# Mutating a helical minibinder against a DUF538 protein

The target is a eukaryotic DUF538 domain-containing protein, and the sequence used here may be just one domain of it.

Target sequence: MSQQLIESHRENAEVYTDPVVCKQKTLQLLKEINMPNGLLPLEDIFEVGRNVETGFVWLKQKKAKEHKFKKIGKLVWYDTEVTAFVEDRRMKKVTGVKSKEILIWVALTDISITDPEGKKITFGTPTGISRSFPVSAFEEEEEKEEEKK

The site is a patch of strands and loops built around a hydrophobic stretch of the target, Ile102 to Ala107, with charged residues such as Glu101 and Arg131 nearby. The binder is a helical miniprotein of 94 residues.

Starting binder: NEKKEAFKKFMEKLKEFLKKLEQVDEDDEEEIERAFEELEKLLQSDDFKDFKDFLEEAQDNEDYEDDEEFKQGQAYMLQLSDFYEKIMKKKEKQ

In silico complex, binder last:
């Protein structure tokens, strides 16, 4: 599913394959849509694409990664391909992201910040059940190397 | 097949159990302990293991992307997880 969707949106998309540029573009995307910079802690990203017309974005990393957001004690899994349709303060139809609930891994399909002060980020599942956390739990201190670019 | 039969079987059990959980007085320690014992019994069953495995596999399978039974099963599992976490937090404070 994700690879076929990626190919259908590749025409007229901005596509990057240099690992350093891929990381920079991922952080730039998050900043442009007003999402916390630590929301997509993927490593070894070898392809990033963005179709501005459709809002579709994709990120490819070499191997799936589990990341623990220590401030909220939640474990989140990111697949080798992560895709979404993005708009300001929202990622829709997210694929390749799962959260560890107590008993089960659950897909996260919608990510949004809807409160006026922008302090709460909400993660939705296919069922409509959602979880909300402080945005600050997903913020990272910027690397000095990115500042020197 | 056996995975689909196991899924449907546990779905019915989980639906019934969640209805019972809604009636539990969360401030009544005896009711809470009894509910916890029943929950642990359910979690140890082969039906639970099959149900959990199916849900985790199905979310990676395009055939289930719009499957309402799958979505309902996932919702029940999330509700059960919330109850389990709530109980564990109360037991830790005692």
């Amino acid at each position: 599913m994700s690879q076929q969707l990626i190919e259908s949106h590749r025409e007229n998309a901005e596509v990057y394959t240099d690992p350093v540029v891929c990381k920079q573009k991922t952080l730039q995307l998050l900043k442009e849509i007003n999402m916390p910079n630590g929301l997509l802690p993927l490593e070894d990203i070898f392809e990033v694409g963005r179709n501005v017309e459709t809002g579709f974005v994709w990120l490819k990393q070499k191997k799936a990664k589990e990341h623990k957001f220590k401030k909220i004690g939640k474990l989140v899994w990111y697949d080798t391909e992560v895709t979404a349709f993005v708009e300001d303060r929202r990622m829709k139809k997210v694929t390749g992201v799962k959260s560890k609930e107590i008993l089960i891994w659950v897909a996260l399909t919608d990510i949004s910040i809807t409160d006026p002060e922008g302090k709460k980020i909400t993660f939705g599942t296919p069922t409509g059940i959602s979880r909300s956390f402080p945005v600050s739990a997903f913020e990272e201190e910027e690397e000095k190397e990115e500042e020197k670019k | 097949n056996e995975k689909k039969e196991a899924f449907k079987k546990f779905m019915e059990k989980l639906k019934e159990f969640l209805k019972k959980l809604e009636q539990v007085d969360e401030d009544d320690e005896e009711e809470i302990e009894r509910a916890f014992e029943e929950l642990e019994k359910l979690l140890q069953s082969d039906d639970f293991k099959d149900f959990k495995d199916f849900l985790e596999e199905a979310q990676d399978n395009e055939d289930y992307e719009d499957d309402e039974e799958f979505k309902q099963g996932q919702a029940y599992m999330l509700q059960l997880s919330d109850f389990y976490e709530k109980i564990m937090k109360k037991k830790e404070k005692q």

All the structures and binding effects described here are computed, and none has been measured.

At the outset the binder relies mainly on helices 3 and 5. From helix 3, Leu55 and Glu56 lie against target Ile104, while Glu56 and Gln59 hydrogen-bond to the strand's backbone. From helix 5, Met77, Leu80 and Ser81 gather around target Leu103, Tyr84 and Glu85 meet target Ile102, and Asp82 forms a salt bridge with target Arg131. Each variant is built on the current lead, meaning the best design so far, and judged against it.

## E62P and I87V

Binder Glu62, in helix 4, rests against target Met1, while Ile87 in helix 5 has no lasting contact. If E62P and I87V are introduced, the predicted verdict for binding is essentially no change.

Neither new residue engages the target, and binder Leu80 loses its contact with target Leu103. The Met1 contact therefore looks dispensable. The starting design remains the lead.

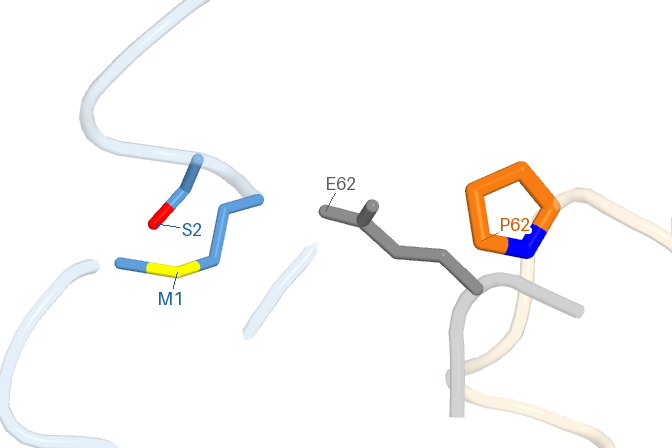
E62P is shown near target Met1 and Ser2, with the old side chain gray, the new one orange and target residues blue, as in all the close-ups. Each close-up shows one of several predicted models, with close polar atoms joined by dashes; some don't hold up in repeat predictions, and the text doesn't count them.

## K52L and S81N

Binder Lys52, in helix 3, only grazes target Leu103 and Ile104. Ser81 sits against that leucine and hydrogen-bonds to its backbone. K52L and S81N are predicted to render the binder less potent at binding than the current lead.

The variant cannot be placed reliably on the target. Asparagine may be too large for the serine's niche, but the lysine replacement could also be responsible. Neither mutation is kept.

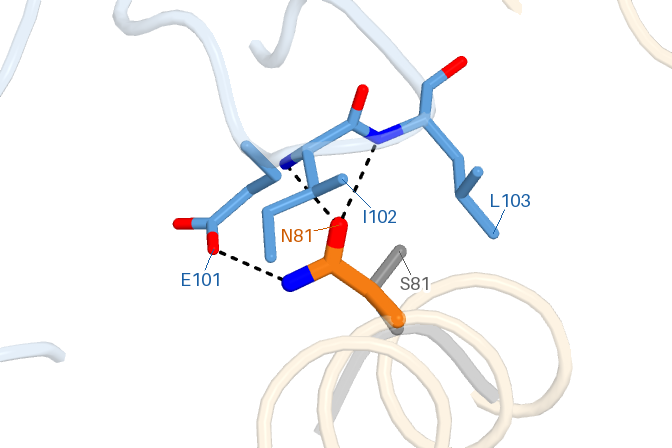
S81N is shown beside target Glu101, Ile102 and Leu103.

## S81F and Y84I

This pair removes the same serine hydroxyl, along with the binder Tyr84 ring that leans on target Ile102. With S81F and Y84I, the binder may well bind less avidly, according to the prediction.

No dependable arrangement of the complex emerges. Phenylalanine cannot make the serine's hydrogen bond and could crowd the target loop, although its effect cannot be separated from losing the tyrosine. The lead stands.

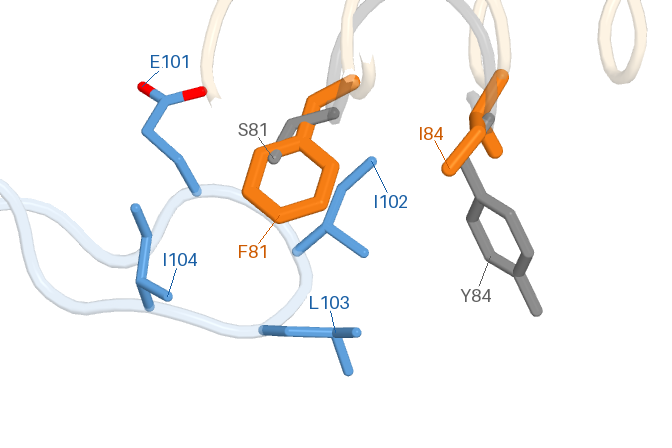
S81F and Y84I are shown with target residues Glu101 through Ile104.

## E56D

Binder Glu56 lies along target Ile104 and reaches the backbone of Trp105. The binder with E56D is expected to bind less avidly than the current lead.

Its position on the target becomes uncertain. Aspartate keeps the charge but is one methylene shorter, which suggests that reach matters: the carboxylate probably has to arrive at a backbone amide that a strand holds in place. Glu56 stays.

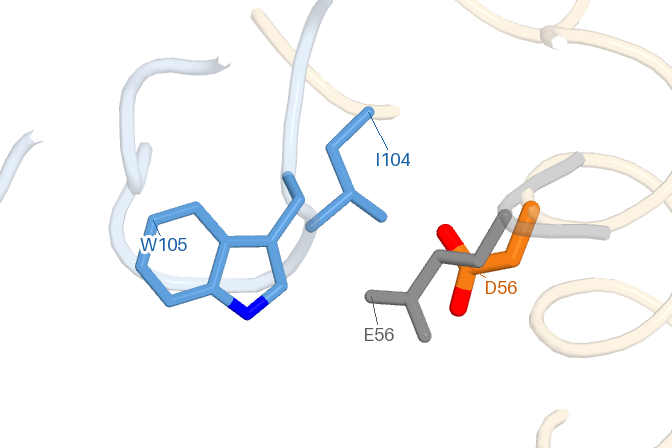
E56D is shown next to target Ile104 and Trp105.

## Y84R and E85Q

Binder Tyr84 and Glu85, neighbours in helix 5, both touch target Ile102. If Y84R and E85Q are introduced, the computed verdict is impaired binding.

There is no trustworthy bound structure to inspect. A charged arginine is plausibly a poorer partner for isoleucine than an aromatic ring, though the glutamine may contribute too. Both mutations are dropped.

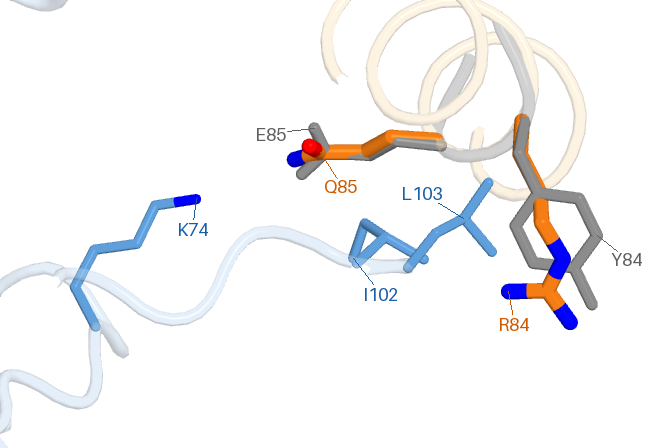
Y84R and E85Q are shown with target Lys74, Ile102 and Leu103, the variant superimposed on the earlier design's pose.

## E85M

Here binder Glu85 changes alone, removing an acidic side chain from beside target Ile102. E85M may render the binder more potent than the current lead in predicted binding.

Met85 settles against target Gly73, where the absence of a side chain leaves the backbone accessible. The surrounding contacts also shift. Binder Leu43 gains target Ile102, and Phe48 and Phe51 gain target Ile104, while binder Met77, Leu80 and Ser81 stop packing against target Leu103. An uncharged residue probably suits this spot better, and the rearrangement may supply part of the benefit. E85M is carried forward.

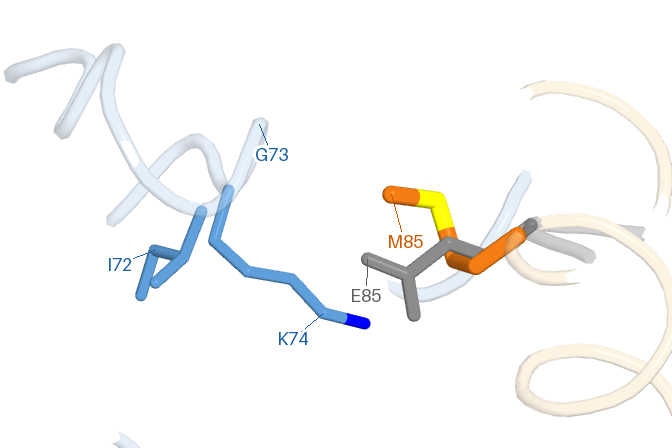
E85M is shown with target Ile72, Gly73 and Lys74, the old binder superimposed on the new pose.

## F48Y and D60N

Binder Phe48, in helix 3, now contacts target Leu103 and Ile104, and the binder's loop residue Asp60 forms a salt bridge with target Lys98. With F48Y and D60N, the binder is predicted to bind far less avidly.

The modelled complex is too uncertain to read. Neutralizing Asp60 would sacrifice the salt bridge, and a new hydroxyl at a hydrophobic contact would need a partner, but this pair does not tell us which matters. The lead is unchanged.

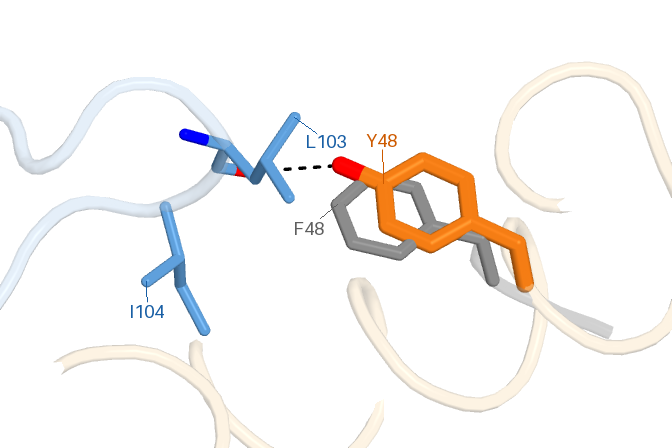
F48Y is shown against target Leu103 and Ile104.

## K71E

The binder's Lys71, in helix 5, rests on target loop residue Thr127. The binder with K71E should, by prediction, bind much less avidly than the current lead.

No convincing docking remains. Glutamate shortens the side chain and reverses its charge in an already acidic part of the binder, which could disturb either the helices or their approach to the loop. The Thr127 contact alone hardly explains so large a loss. Lysine is retained.

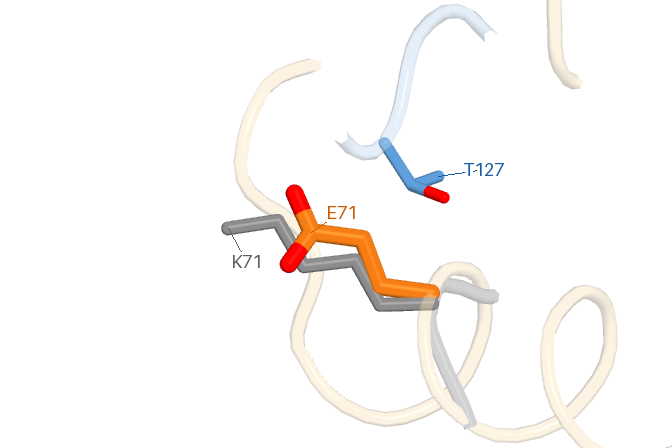
K71E is shown near target Thr127, the variant superimposed on the earlier design's pose.

## M85T and K89F

Binder Met85 covers target Gly73, while Lys89, a turn further along helix 5, has no stable partner on the target. If M85T and K89F are introduced, the predicted verdict is improvement.

Thr85 keeps the Gly73 contact and adds a hydrogen bond to target Lys74. Phe89 spreads over target Lys71, Ile72 and Gly73, extending the interface. Elsewhere, binder Asp82 gains a salt bridge with target Lys74, and binder Lys71 reaches target Ile129. Both the hydroxyl and the broad ring look useful, so neither can take sole credit. Both enter the lead.

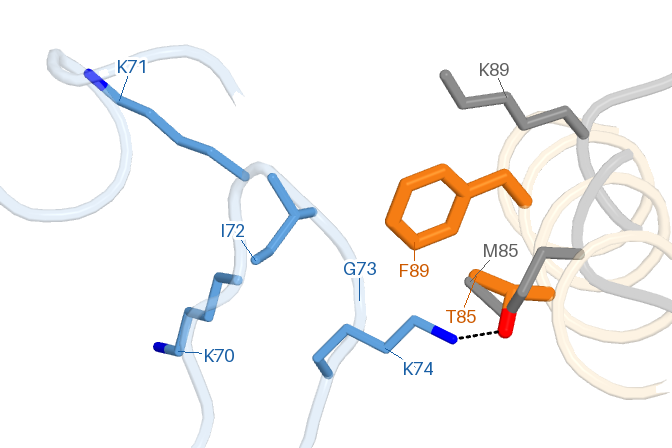
M85T and K89F are shown along target residues Lys70 through Lys74.

## E65T

Binder Glu65, in helix 4, just brushes target Pro126 and Thr127. E65T is expected to make the binder more potent at binding than the current lead.

Thr65 now fits against both loop residues. A compact, neutral side chain with a methyl group is likely a better match for a proline ring than a carboxylate that prefers water. Binder Lys52 and Glu56 also gain packing against target Leu103 and Trp105, respectively, while binder Leu43 leaves Leu103. The mutation is kept.

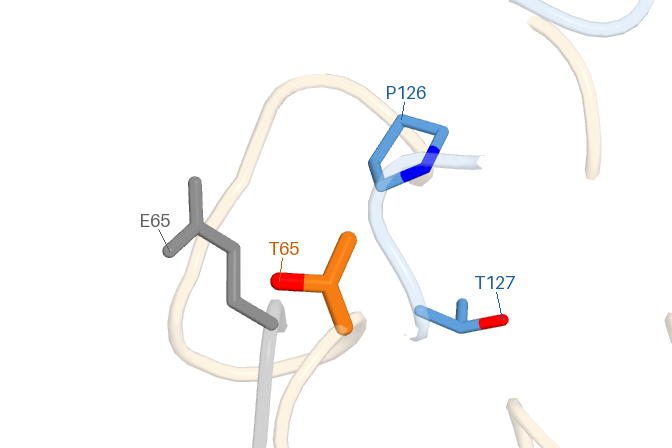
E65T is shown beside target Pro126 and Thr127.

## R34K

Binder Arg34, in helix 2, makes no persistent contact with the target. With R34K, the modelled binder may well bind just as before.

Lysine makes no contact either, and a like-charged swap away from the interface presumably has little to alter. The lead keeps its arginine.

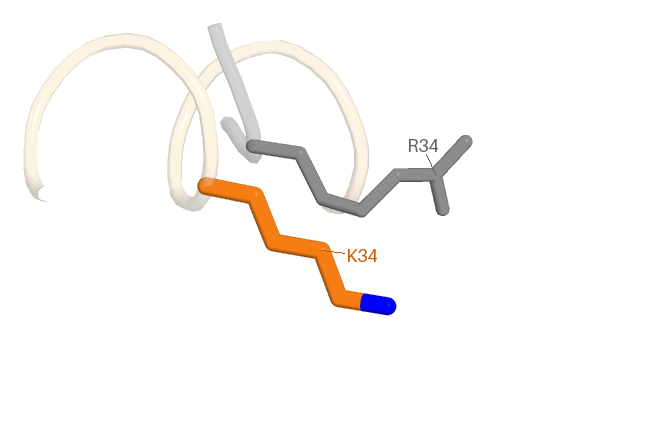
R34K is shown with no target residue near enough to draw.

## E56M and S81V

Binder Glu56 touches target Ile104 and Trp105 and still bonds to the latter's backbone. Binder Ser81 now nestles against target Glu101 and Ile102, hydrogen-bonding to the glutamate and to the isoleucine's backbone. The binder with E56M and S81V is predicted to bind far less avidly than the current lead.

It finds no well-defined place on the target. Neither replacement can reproduce those hydrogen bonds, so the likely lesson is that even a hydrophobic stretch has polar groups to satisfy. How the loss divides between the mutations is unknown, and both are discarded.

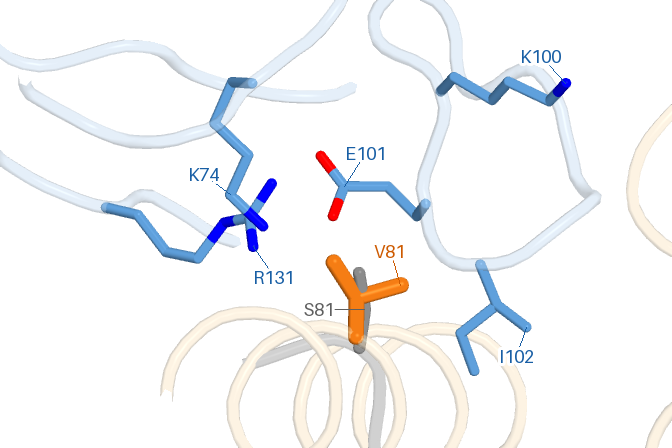
S81V is shown among target Lys74, Lys100, Glu101, Ile102 and Arg131, the variant superimposed on the earlier design's pose.

## L80M

In the current lead, Leu80 of helix 5 presses against target Ile102. If L80M is introduced, the expected verdict for binding is impairment.

Methionine still reaches Ile102, but other interactions disappear: binder Leu55 with target Ile104, binder Lys71 with target Ile129, and the hydrogen bond from binder Thr85 to target Lys74. Branched leucine may seat the helices more precisely than flexible methionine does. Leu80 stays.

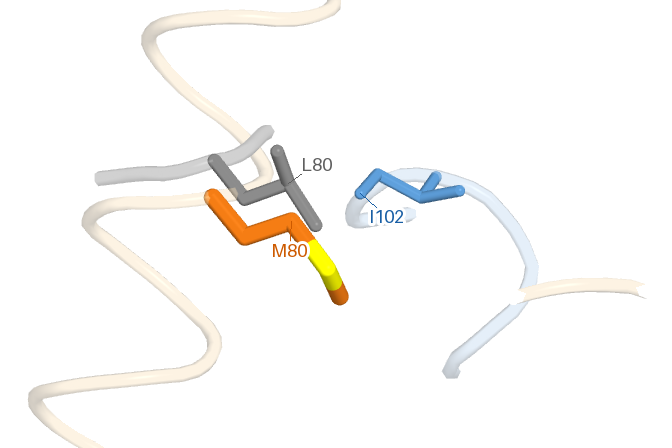
L80M is shown against target Ile102.

## A75L

Binder Ala75, in helix 5, is only just within reach of target Ile129. A75L may leave the binder about as potent as the current lead in computed binding.

Leucine does make a proper contact with Ile129, yet this brings no evident advantage, for reasons the contacts do not reveal. It is not adopted.

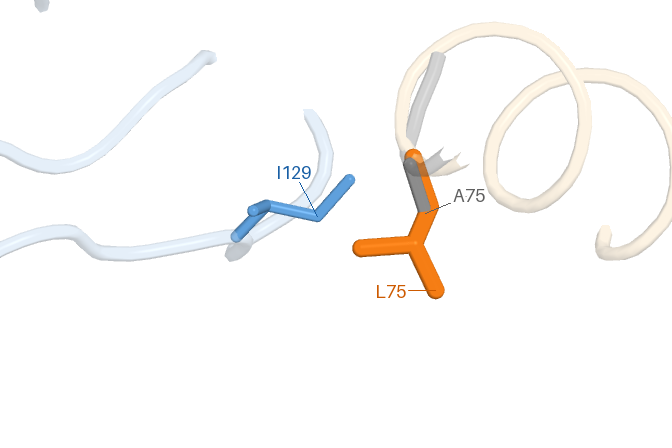
A75L is shown next to target Ile129.

## F51E

Binder Phe51 is one of several helix 3 residues around target Ile104. With F51E, the binder is predicted to bind much as before.

Glu51 makes no sustained contact, and binder Phe48 loses target Leu103 and Ile104. Meanwhile binder Leu43 moves from target Ile102 to Leu103, joined there by binder Glu40 and Gln44. This alternative packing may offset what is lost. The lead retains Phe51.

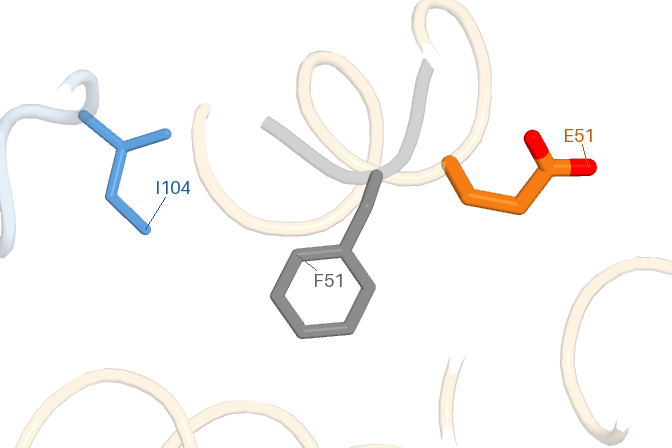
F51E is shown near target Ile104.

## T65H

Binder Thr65 lies against both Pro126 and Thr127 of the target. The binder with T65H should bind about as avidly as the current lead, the prediction suggests.

Histidine keeps only the proline contact, while binder Leu78 gains target Val106. Since two quite different side chains serve here, the earlier benefit may come from shedding the glutamate and meeting the proline. Threonine remains.

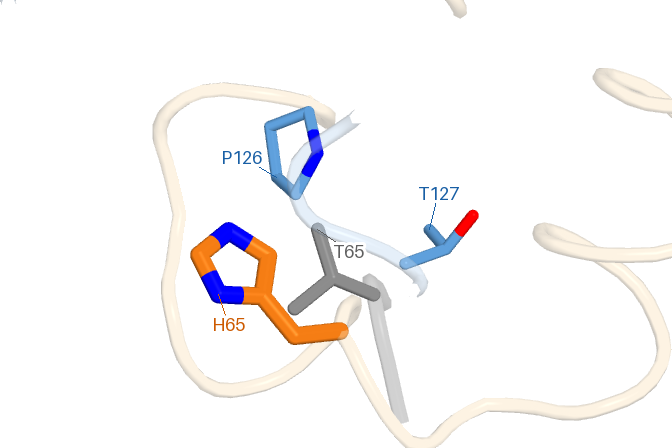
T65H is shown with target Pro126 and Thr127.

## F48Y and L55F

In binder helix 3, Phe48 touches target Leu103 and Ile104, and Leu55 also meets Ile104. If F48Y and L55F are introduced, the computed verdict is improved binding.

Tyr48 contacts target Ile102 and Ile104 and hydrogen-bonds to the Ile102 backbone, while the larger Phe55 spans target Ile104 and Val106. Binder Gln74 and Met77 gain target Thr127 and Val106, respectively. Binder Glu56 gives up its packing but keeps its hydrogen bond, and binder Lys71 leaves target Ile129.

Either mutation could drive the gain. Tyrosine is evidently acceptable at position 48 here, which casts suspicion on D60N in the earlier pair, although the rest of the binder has changed since then. Both mutations are kept.

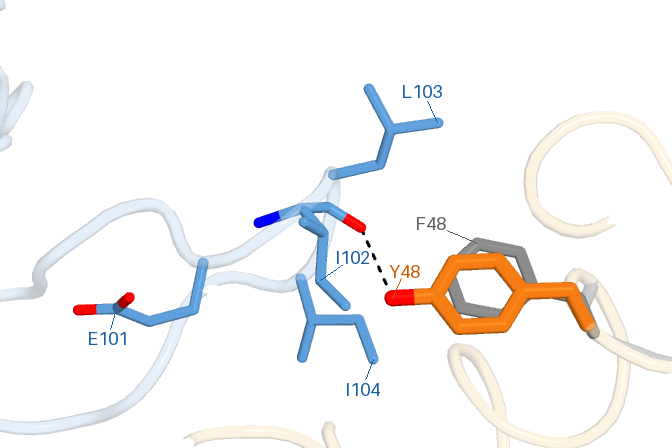
F48Y is shown with target residues Glu101 through Ile104.

## The resulting design

This last variant is the best overall, and its predicted binding is far better than that of the start, with a confidently modelled interface. It carries F48Y, L55F, E65T, E85T (by way of methionine) and K89F.

Final binder: NEKKEAFKKFMEKLKEFLKKLEQVDEDDEEEIERAFEELEKLLQSDDYKDFKDFFEEAQDNEDYTDDEEFKQGQAYMLQLSDFYTKIMFKKEKQ

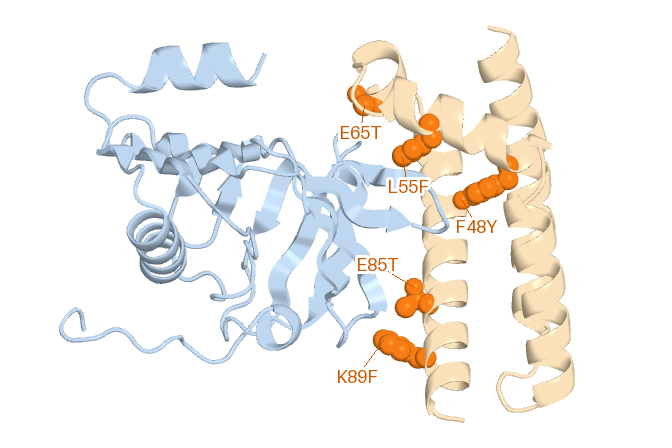
The whole final complex is shown with the target pale blue, the binder pale orange and the side chains that differ from the start as orange spheres.

## What this target wants from a binder

The predictions favor a hydrophobic cradle for target Ile102, Ile104 and Val106, supplied by binder Leu43, Tyr48, Phe51, Phe55, Met77, Leu80 and Tyr84. Shape seems to count, since leucine is preferred to methionine at position 80, whereas position 51 is more forgiving.

They also favor well-placed hydrogen bonds within that cradle. Binder Tyr48, Glu56 and Gln59 address the target backbone, with position 56 apparently needing glutamate's length. The small Ser81, with Asp82 and Thr85, serves the charged cluster of target Lys74, Glu101 and Arg131.

At the margins, the preferred designs put threonine or histidine at binder position 65 against target Pro126, and pair an uncharged residue at 85 with an aromatic ring at 89 over target Gly73. They keep binder Lys71 beside target Thr127.

The predictions argue against reversing the charge at binder position 71 or shortening Glu56. On the less direct evidence of paired mutations, they also discourage larger or nonpolar residues at 81, and replacing Tyr84 or Asp60. Extra hydrophobic contact alone, as at position 75, need not improve predicted binding.